# Substitutions in a minibinder against a bacterial histidine phosphatase family protein

A histidine flanked by arginines marks one end of the binding site on this target, a bacterial histidine phosphatase family protein. The site also takes in a helix bearing acidic and hydrophobic side chains, and the loop that follows it. The binder is a 66-residue miniprotein.

Target sequence: MKRELLILRHGKSDWSKPVDDFHRPLKKRGRKNAAQIGAWMNVQGIIPDIVLSSPAVRAAETARLAAEAMHFSGENIVKEKALYEAGRNELLQIVQSLPKTAGRVLLVGHNTGIDDFVLFLSEGNVAVPPDGKLMPTAALARFTISGAWGKLAPKRAKLIEIIRPRLLAKESIS

Starting binder: DELFAIILAMLEKGFSRAEVKRELYLMNGSIPRNFYKVYKKAYIQYLKDNGEELTEEAYEELREDR

Computed backbone of the complex, before any changes:
């Protein structure tokens, strides 16, 4: 069975409101980018069978908007508390605990853990674009995974691509 | 303290924040959990060393949207 891991950083958040970190909402641009990433996934036929999201408002809304664009029921999104402020090792443990039957999994979470995890799985082989960001807000990293989730390690992951919302904004809406 | 000096040296060589993260990963096998805290301190020192003030644009670059 060929497995895919998709890692999505939440959309750009709105710092203008006096709320705690857990409740910080998305900006309008962040909501638009989340929907764009989901629409792109739908057009490409990259439909997850499991969506896990941090319960933080900005991550959950990113997951909801992407799922809506892919026709994935928002009620089936799993809120995983461990994704909130997860570091690289916590992200690895979450993925290693995925069900054997999961074929394609979308994780929606936060930096800096996401940058570290992407670097870990790619063994540092990630191109740095001119804007100097590894995983900007609403960026999607795609990995193919060989073998079982429980045995995930760098040699069992291959980075296919990182999709950035800025790139999608330059293309026709599909 | 050692992380601070390493980051500052990279900034003086013209490394972007992402390039600093990648180099720290290559050196240590991970991005330090305190990366943004120490990076902020190093970037402010870098500006002082170059006779620069913290602009609003630089401030936005330091803000982590975690």
């Amino acid at each position: 069975m060929k497995r895919e891991l998709l890692i999505l950083r939440h959309g750009k958040s709105d710092w203008s409101k006096p709320v705690d970190d857990f409740h910080r909402p998305l900006k309008k641009r962040g909501r638009k980018n989340a929907a764009q990433i989901g629409a792109w996934m739908n057009v490409q036929g990259i439909i997850p069978d499991i969506v896990l999201s941090s319960p933080a408002v900005r991550a959950a809304e990113t997951a909801r908007l992407a799922a809506e664009a892919m026709h994935f029921s928002g009620e089936n999104i799993v809120k995983e508390k461990a994704l909130y402020e997860a570091g690289r090792n916590e992200l690895l443990q979450i993925v290693q605990s995925l069900p054997k039957t999961a074929g394609r999994v979308l994780l929606v979470g936060h930096n800096t853990g996401i940058d570290d995890f992407v670097l870990f799985l790619s063994e540092g082989n990630v191109a740095v674009p001119p804007d100097g960001k590894l995983m900007p807000t609403a960026a999607l990293a795609r990995f193919t995974i060989s073998g079982a989730w429980g045995k995930l390690a760098p040699k069992r992951a291959k980075l296919i691509e990182i999709i950035r919302p800025r790139l999608l904004a330059k293309e026709s809406i599909s | 303290d050692e992380l601070f000096a390493i980051i500052l040296a990279m900034l003086e060589k013209g490394f972007s924040r992402a390039e600093v993260k990648r180099e720290l990963y290559l050196m240590n096998g991970s991005i330090p959990r305190n990366f943004y805290k120490v990076y902020k301190k190093a970037y402010i020192q870098y500006l002082k060393d170059n006779g620069e003030e913290l602009t609003e644009e630089a401030y936005e670059e330091l803000r982590e949207d975690r």

All structures, and all gains, losses and unchanged outcomes, are computed rather than measured. Each variant is built from and compared with the best design so far, called the reference. Substitutions are always in the binder.

## p.Lys21Arg and p.Arg33Gln

Binder Lys21, in helix 2, forms a salt bridge with target Asp115, and loop residue Arg33 forms another with target Glu90. Replacing both is predicted to destabilize the complex. No reliable pose emerges. Glutamine cannot keep the Glu90 charge pair, a plausible cost, but either substitution could be responsible.

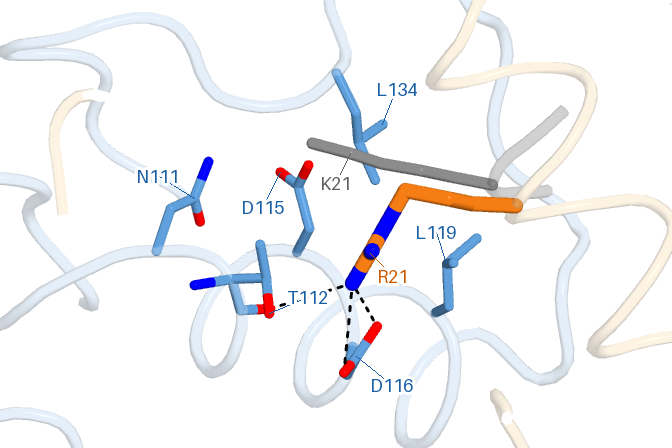
The p.Lys21Arg site, with the old side chain gray, the new one orange, and target residues including Asp115 and Leu119 blue. Here and below, any dashes link polar atoms that lie close in one sampled model; only those that persist from model to model count as bonds in the text.

## p.Asp65Leu and p.Arg66Gln

At the binder's C-terminus, Asp65 pairs with target Arg24, Arg66 pairs with target Asp21 and Glu85, and both backbones hydrogen-bond to target His10. The variant is predicted to destabilize the complex and cannot be placed with confidence. Leucine probably suits this charged pocket poorly, though its effect is not isolated.

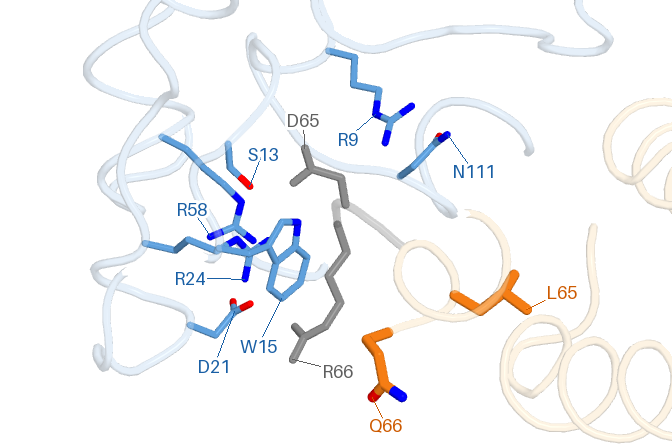
The p.Asp65Leu and p.Arg66Gln substitutions overlaid on the reference pose, near target Arg9, Asp21 and Arg24.

## p.Lys40Arg

Binder Lys40, in helix 3, has no lasting contact with the target. Predicted stability is essentially unchanged, and the reference stays. Arginine also finds no partner, as expected of a conservative change outside the interface.

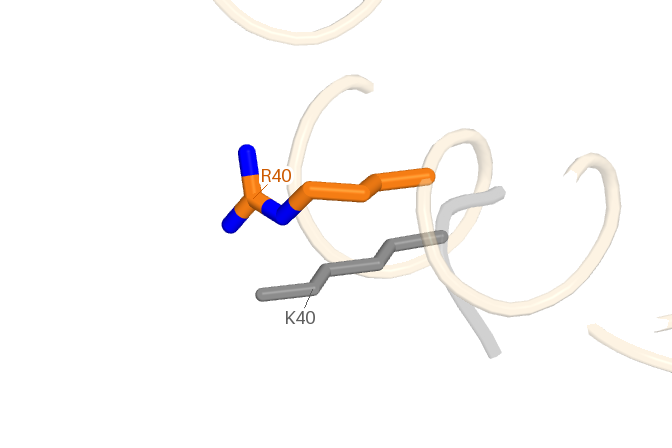
The p.Lys40Arg site, with no target residue close enough to draw.

## p.Ser30Tyr and p.Glu64Val

Binder loop residue Ser30 grazes target Arg88 and Asp116, while Glu64 in helix 4 grazes target Trp15 and Asn111. The pair has no clear predicted effect and is not kept. Tyr30 makes no steady contact, and Val64 rests against target Thr112. Such gains may be offset by lost backbone hydrogen bonds to target Gly132 and Arg88.

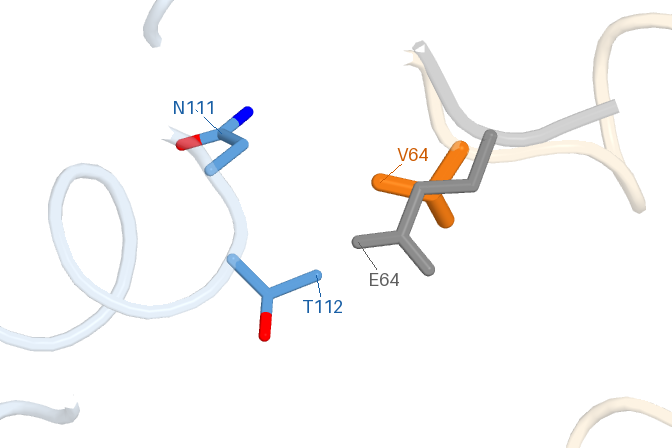
The p.Glu64Val site beside target Asn111 and Thr112.

## p.Ser16Asn and p.Glu61Tyr

Binder loop residue Ser16 lightly touches target Val128 and Gly132, and Glu61 in helix 4 has no steady partner. These substitutions are predicted to stabilize the complex, and the variant becomes the reference. Asn16 hydrogen-bonds to the backbone of target Pro129 and Pro130, whereas Tyr61 only brushes the same loop. The longer reach of the amide is the likelier explanation, although the two changes are not separated.

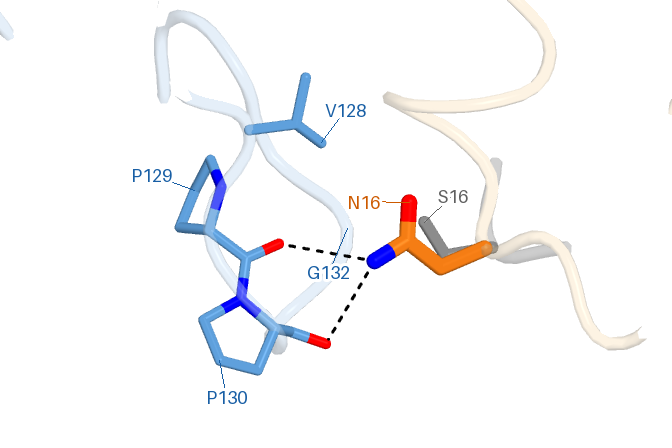
The p.Ser16Asn site with target Val128, Pro129, Pro130 and Gly132.

## p.Asn16Asp

Binder Asn16, bonded to the backbone of target Pro129 and Pro130, becomes an acid of similar shape. This is predicted to destabilize the complex greatly, leaving no dependable pose. Aspartate cannot donate hydrogen bonds as the amide does, and its charge is probably unwelcome beside backbone carbonyls.

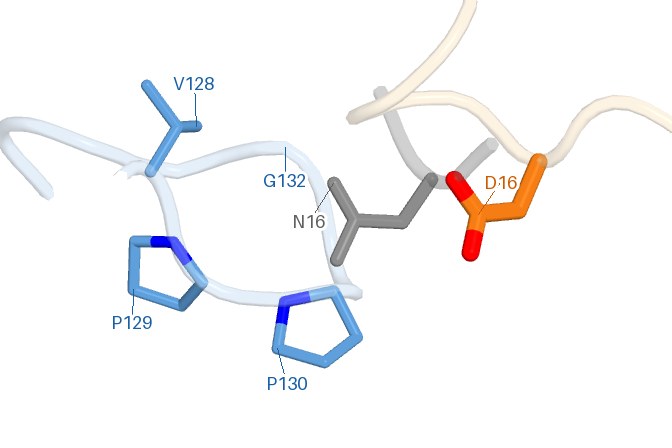
The p.Asn16Asp site beside target Pro129 and Pro130.

## p.Tyr25His and p.Arg66Gln

Binder Tyr25, in helix 2, lies against target Leu119 and Phe120, while Arg66 pairs with target Glu85. Strong destabilization is predicted, and the binding geometry is uncertain. The smaller, more polar histidine may cover the hydrophobic patch poorly, but glutamine could also contribute.

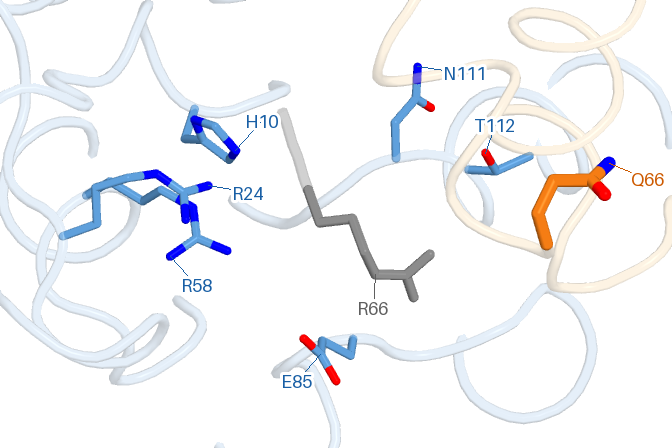
The p.Arg66Gln substitution overlaid on the reference pose, near target His10, Arg58 and Glu85.

## p.Asn16Met, p.Ala18Asn and p.Asp65Lys

Binder Asn16 and nearby Ala18, in helix 2, hold the target loop around Gly132, and Asp65 pairs with target Arg24. Together the substitutions are predicted to destabilize the complex severely, with no trustworthy pose. Each is suspect: methionine lacks the amide, asparagine may crowd the loop, and lysine brings positive charge toward arginines.

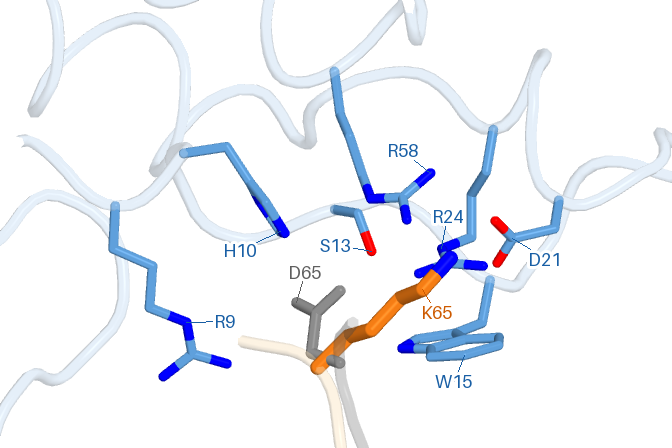
The p.Asp65Lys substitution overlaid on the reference pose, near target Arg9, Arg24 and Arg58.

## p.Ile31Gly

Binder loop residue Ile31 nestles against target Thr112, Asp115, Asp116 and Leu119. Removing its side chain is predicted to destabilize the complex. Gly31 keeps no steady contact, and binder Gly29 loses its hydrogen bond to target Arg88. Lost packing and a looser loop probably outweigh new contacts from helix 2.

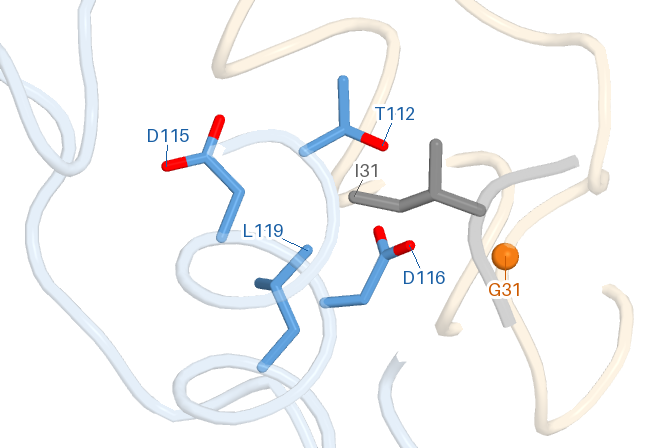
The p.Ile31Gly site with target Thr112, Asp115, Asp116 and Leu119.

## p.Arg17Gln

Binder Arg17, in helix 2, skims target Gly132 and Lys133. Glutamine here is predicted to stabilize the complex and is carried forward. It makes only marginal contact with Gly132, so contacts do not explain the gain. Reduced repulsion from Lys133 is one possibility.

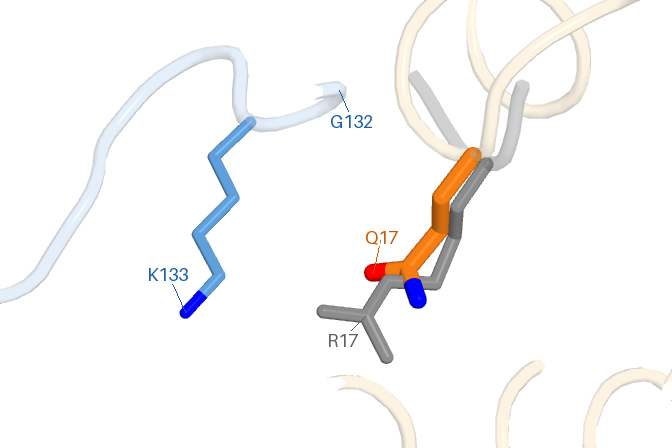
The p.Arg17Gln site beside target Gly132 and Lys133.

## p.Arg22Phe, p.Tyr25Val and p.Arg63Leu

In binder helix 2, Arg22 hydrogen-bonds to the backbone of target Val126, and Tyr25 covers target Leu119 and Phe120. Arg63, in helix 4, leans on target Trp15. The combination is predicted to destabilize the complex sharply, and its contacts cannot be assigned. Phenylalanine lacks a side-chain donor and valine lacks tyrosine's reach, but no single cause is established.

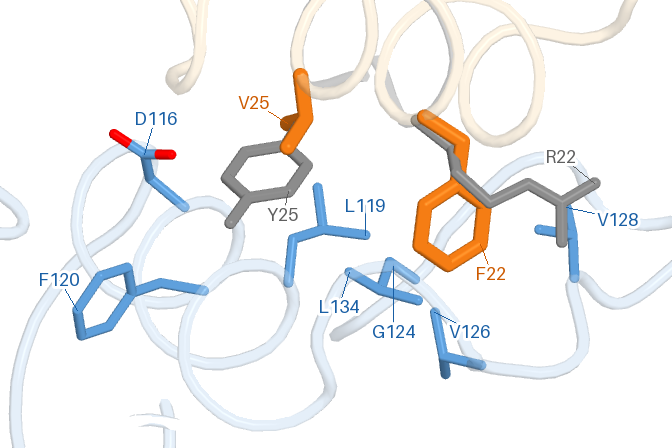
The p.Arg22Phe and p.Tyr25Val substitutions overlaid on the reference pose, near target Leu119, Phe120 and Val126.

## p.Asp65Gln

Besides pairing with target Arg24, binder Asp65 hydrogen-bonds to target Ser13 and touches Trp15. This substitution alone is predicted to destabilize the complex greatly. No pose is well defined, but the result suggests that the pocket needs a negative charge, a short side chain, or both.

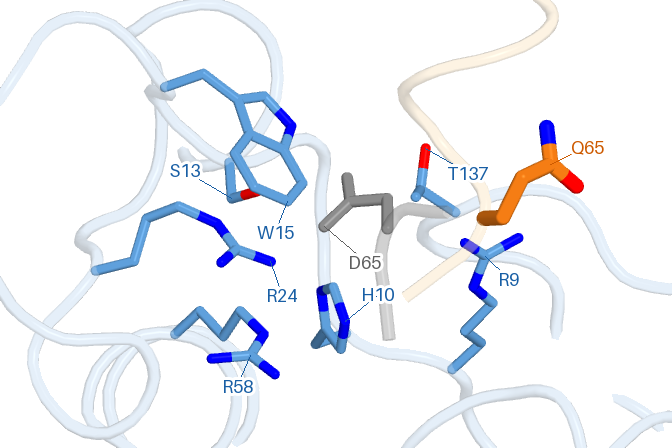
The p.Asp65Gln site among target Arg9, His10, Ser13 and Arg24.

## p.Ala18Arg and p.Asp65Glu

Binder Ala18 fits against target Val128, Gly132, Lys133 and Leu134, while Asp65 engages target Ser13 and Arg24. A large destabilization is predicted, without a credible pose. Retaining the acid does not rescue this pair: glutamate may be too long, or arginine too bulky for alanine's place.

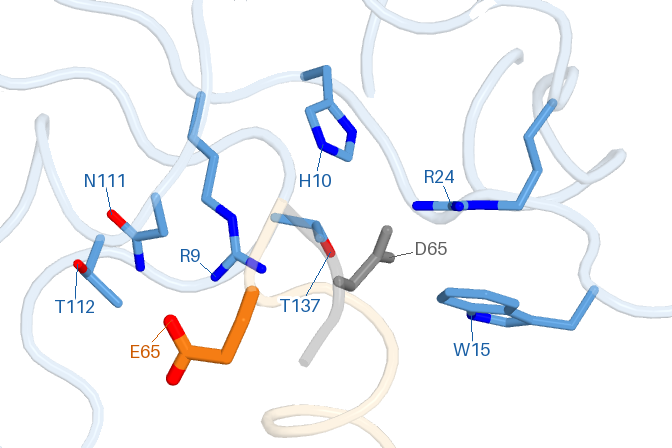
The p.Asp65Glu site among target Arg9, His10, Trp15 and Arg24.

## p.Lys21Leu, p.Tyr61Glu and p.Arg66Glu

Binder Lys21 pairs with target Asp115, Tyr61 brushes target Asp131 through Lys133, and Arg66 pairs with target Asp21 and Glu85. The variant is predicted to stabilize the complex greatly and becomes the reference.

Leu21 still touches Asp115, the restored Glu61 forms a salt bridge with Lys133, and Glu66 has no steady partner. Binder Tyr36 gains a hydrogen bond to target Asp115. The binder's tail also rearranges, with Glu64 bonding to target Ser13 and Asp65 losing its backbone bonds to target Arg9 and His10. A more acidic C-terminal region plausibly suits this basic surface, but no substitution can be credited alone.

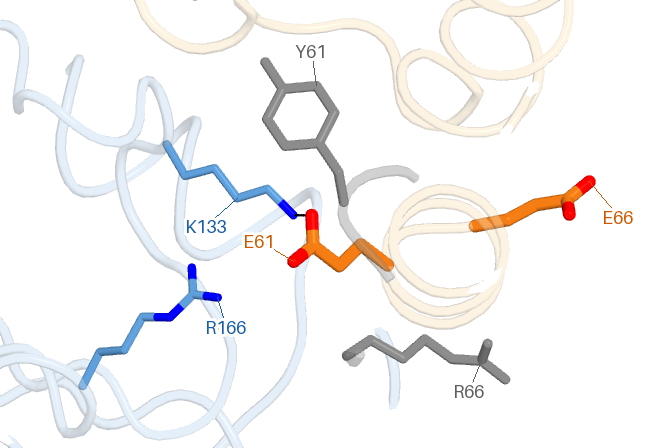
The p.Arg66Glu and p.Tyr61Glu sites near target Lys133 and Arg166, with the earlier binder overlaid on the variant's pose.

## p.Asp1Ser, p.Ser30Glu and p.Glu52Ile

Of these binder loop residues, only Ser30 reaches the target, lightly touching Arg88 and Asp116. The predicted effect is neutral, so the reference stands. Glu30 remains just as peripheral and the other two stay unengaged, which probably explains the indifference.

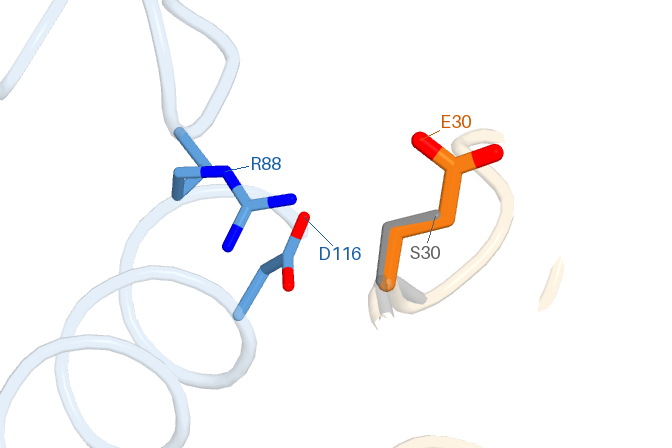
The p.Ser30Glu site beside target Arg88 and Asp116.

## p.Glu61Val

Binder Glu61 now forms a salt bridge with target Lys133. Valine is predicted to destabilize the complex. It still touches the lysine, pointing to the lost charge pair as the cause. That bridge was absent in the starting design, which may be why tyrosine was tolerated earlier.

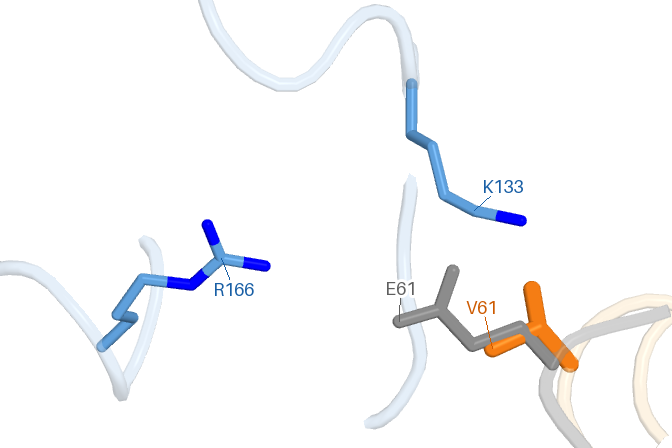
The p.Glu61Val site with target Lys133 and Arg166.

## p.Ser30Lys, p.Ile31Tyr and p.Arg33Gln

In this binder loop, Ser30 grazes target Arg88, Ile31 contacts target Thr112, Asp116 and Leu119, and Arg33 pairs with target Glu90. Changing all three is predicted to destabilize the complex. Tyr31 occupies isoleucine's patch but loses the backbone bond to Asp116, while Lys30 and Gln33 make no steady contact. Both variants containing p.Arg33Gln fare worse, which implicates the Glu90 bridge without isolating it.

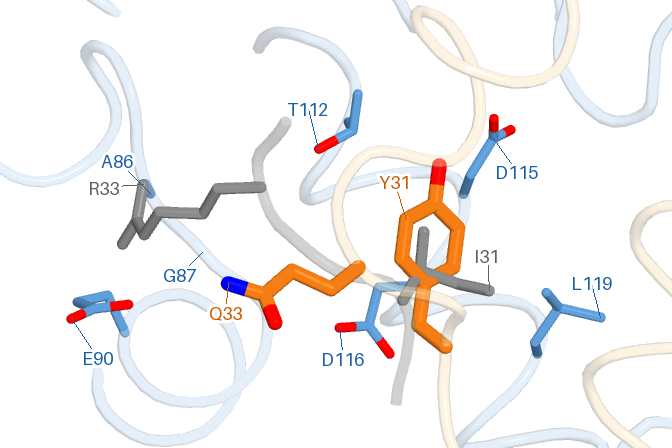
The p.Ile31Tyr and p.Arg33Gln sites with target Glu90, Thr112, Asp116 and Leu119.

## The design with p.Ser16Asn, p.Arg17Gln, p.Lys21Leu and p.Arg66Glu

The best design overall carries these four substitutions, with position 61 back at glutamate. Its interface is modelled confidently, and its complex is predicted to be far more stable than the starting one.

Final binder: DELFAIILAMLEKGFNQAEVLRELYLMNGSIPRNFYKVYKKAYIQYLKDNGEELTEEAYEELREDE

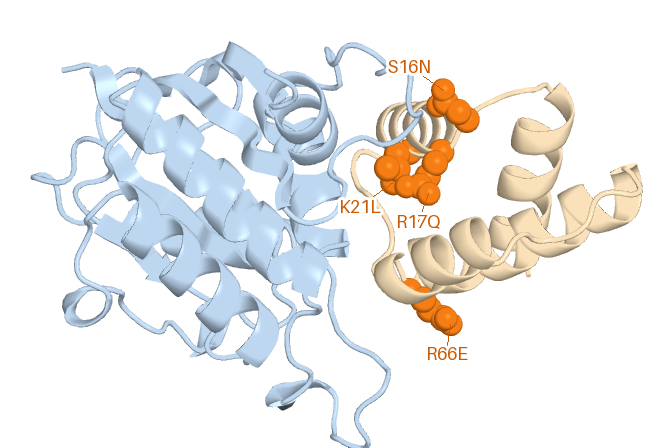
The whole final complex, with the target pale blue, the binder pale orange, and side chains that differ from the start as orange spheres.

The predictions favor an acidic helix 4 facing the target's basic residues. In the final model, binder Asp65 pairs with target Arg9 and Lys133, Glu61 with Lys133, and Glu57 with Arg166. Single substitutions support the first two acids, whereas arginine at position 66 is dispensable.

Against the target loop around Gly132, the predictions favor neutral amides at binder positions 16 and 17, and probably a small residue at 18. Along the target helix bearing Asp115 and Leu119, they favor isoleucine's packing at 31 and accommodate leucine at 21. Binder Tyr25 and Arg33 appear worth keeping, though that evidence comes from combined substitutions. The clearest things to avoid are an acid at 16, glycine at 31, valine at 61 and replacement of Asp65, while the changes tried at peripheral positions 1, 30, 40 and 52 offer no predicted benefit.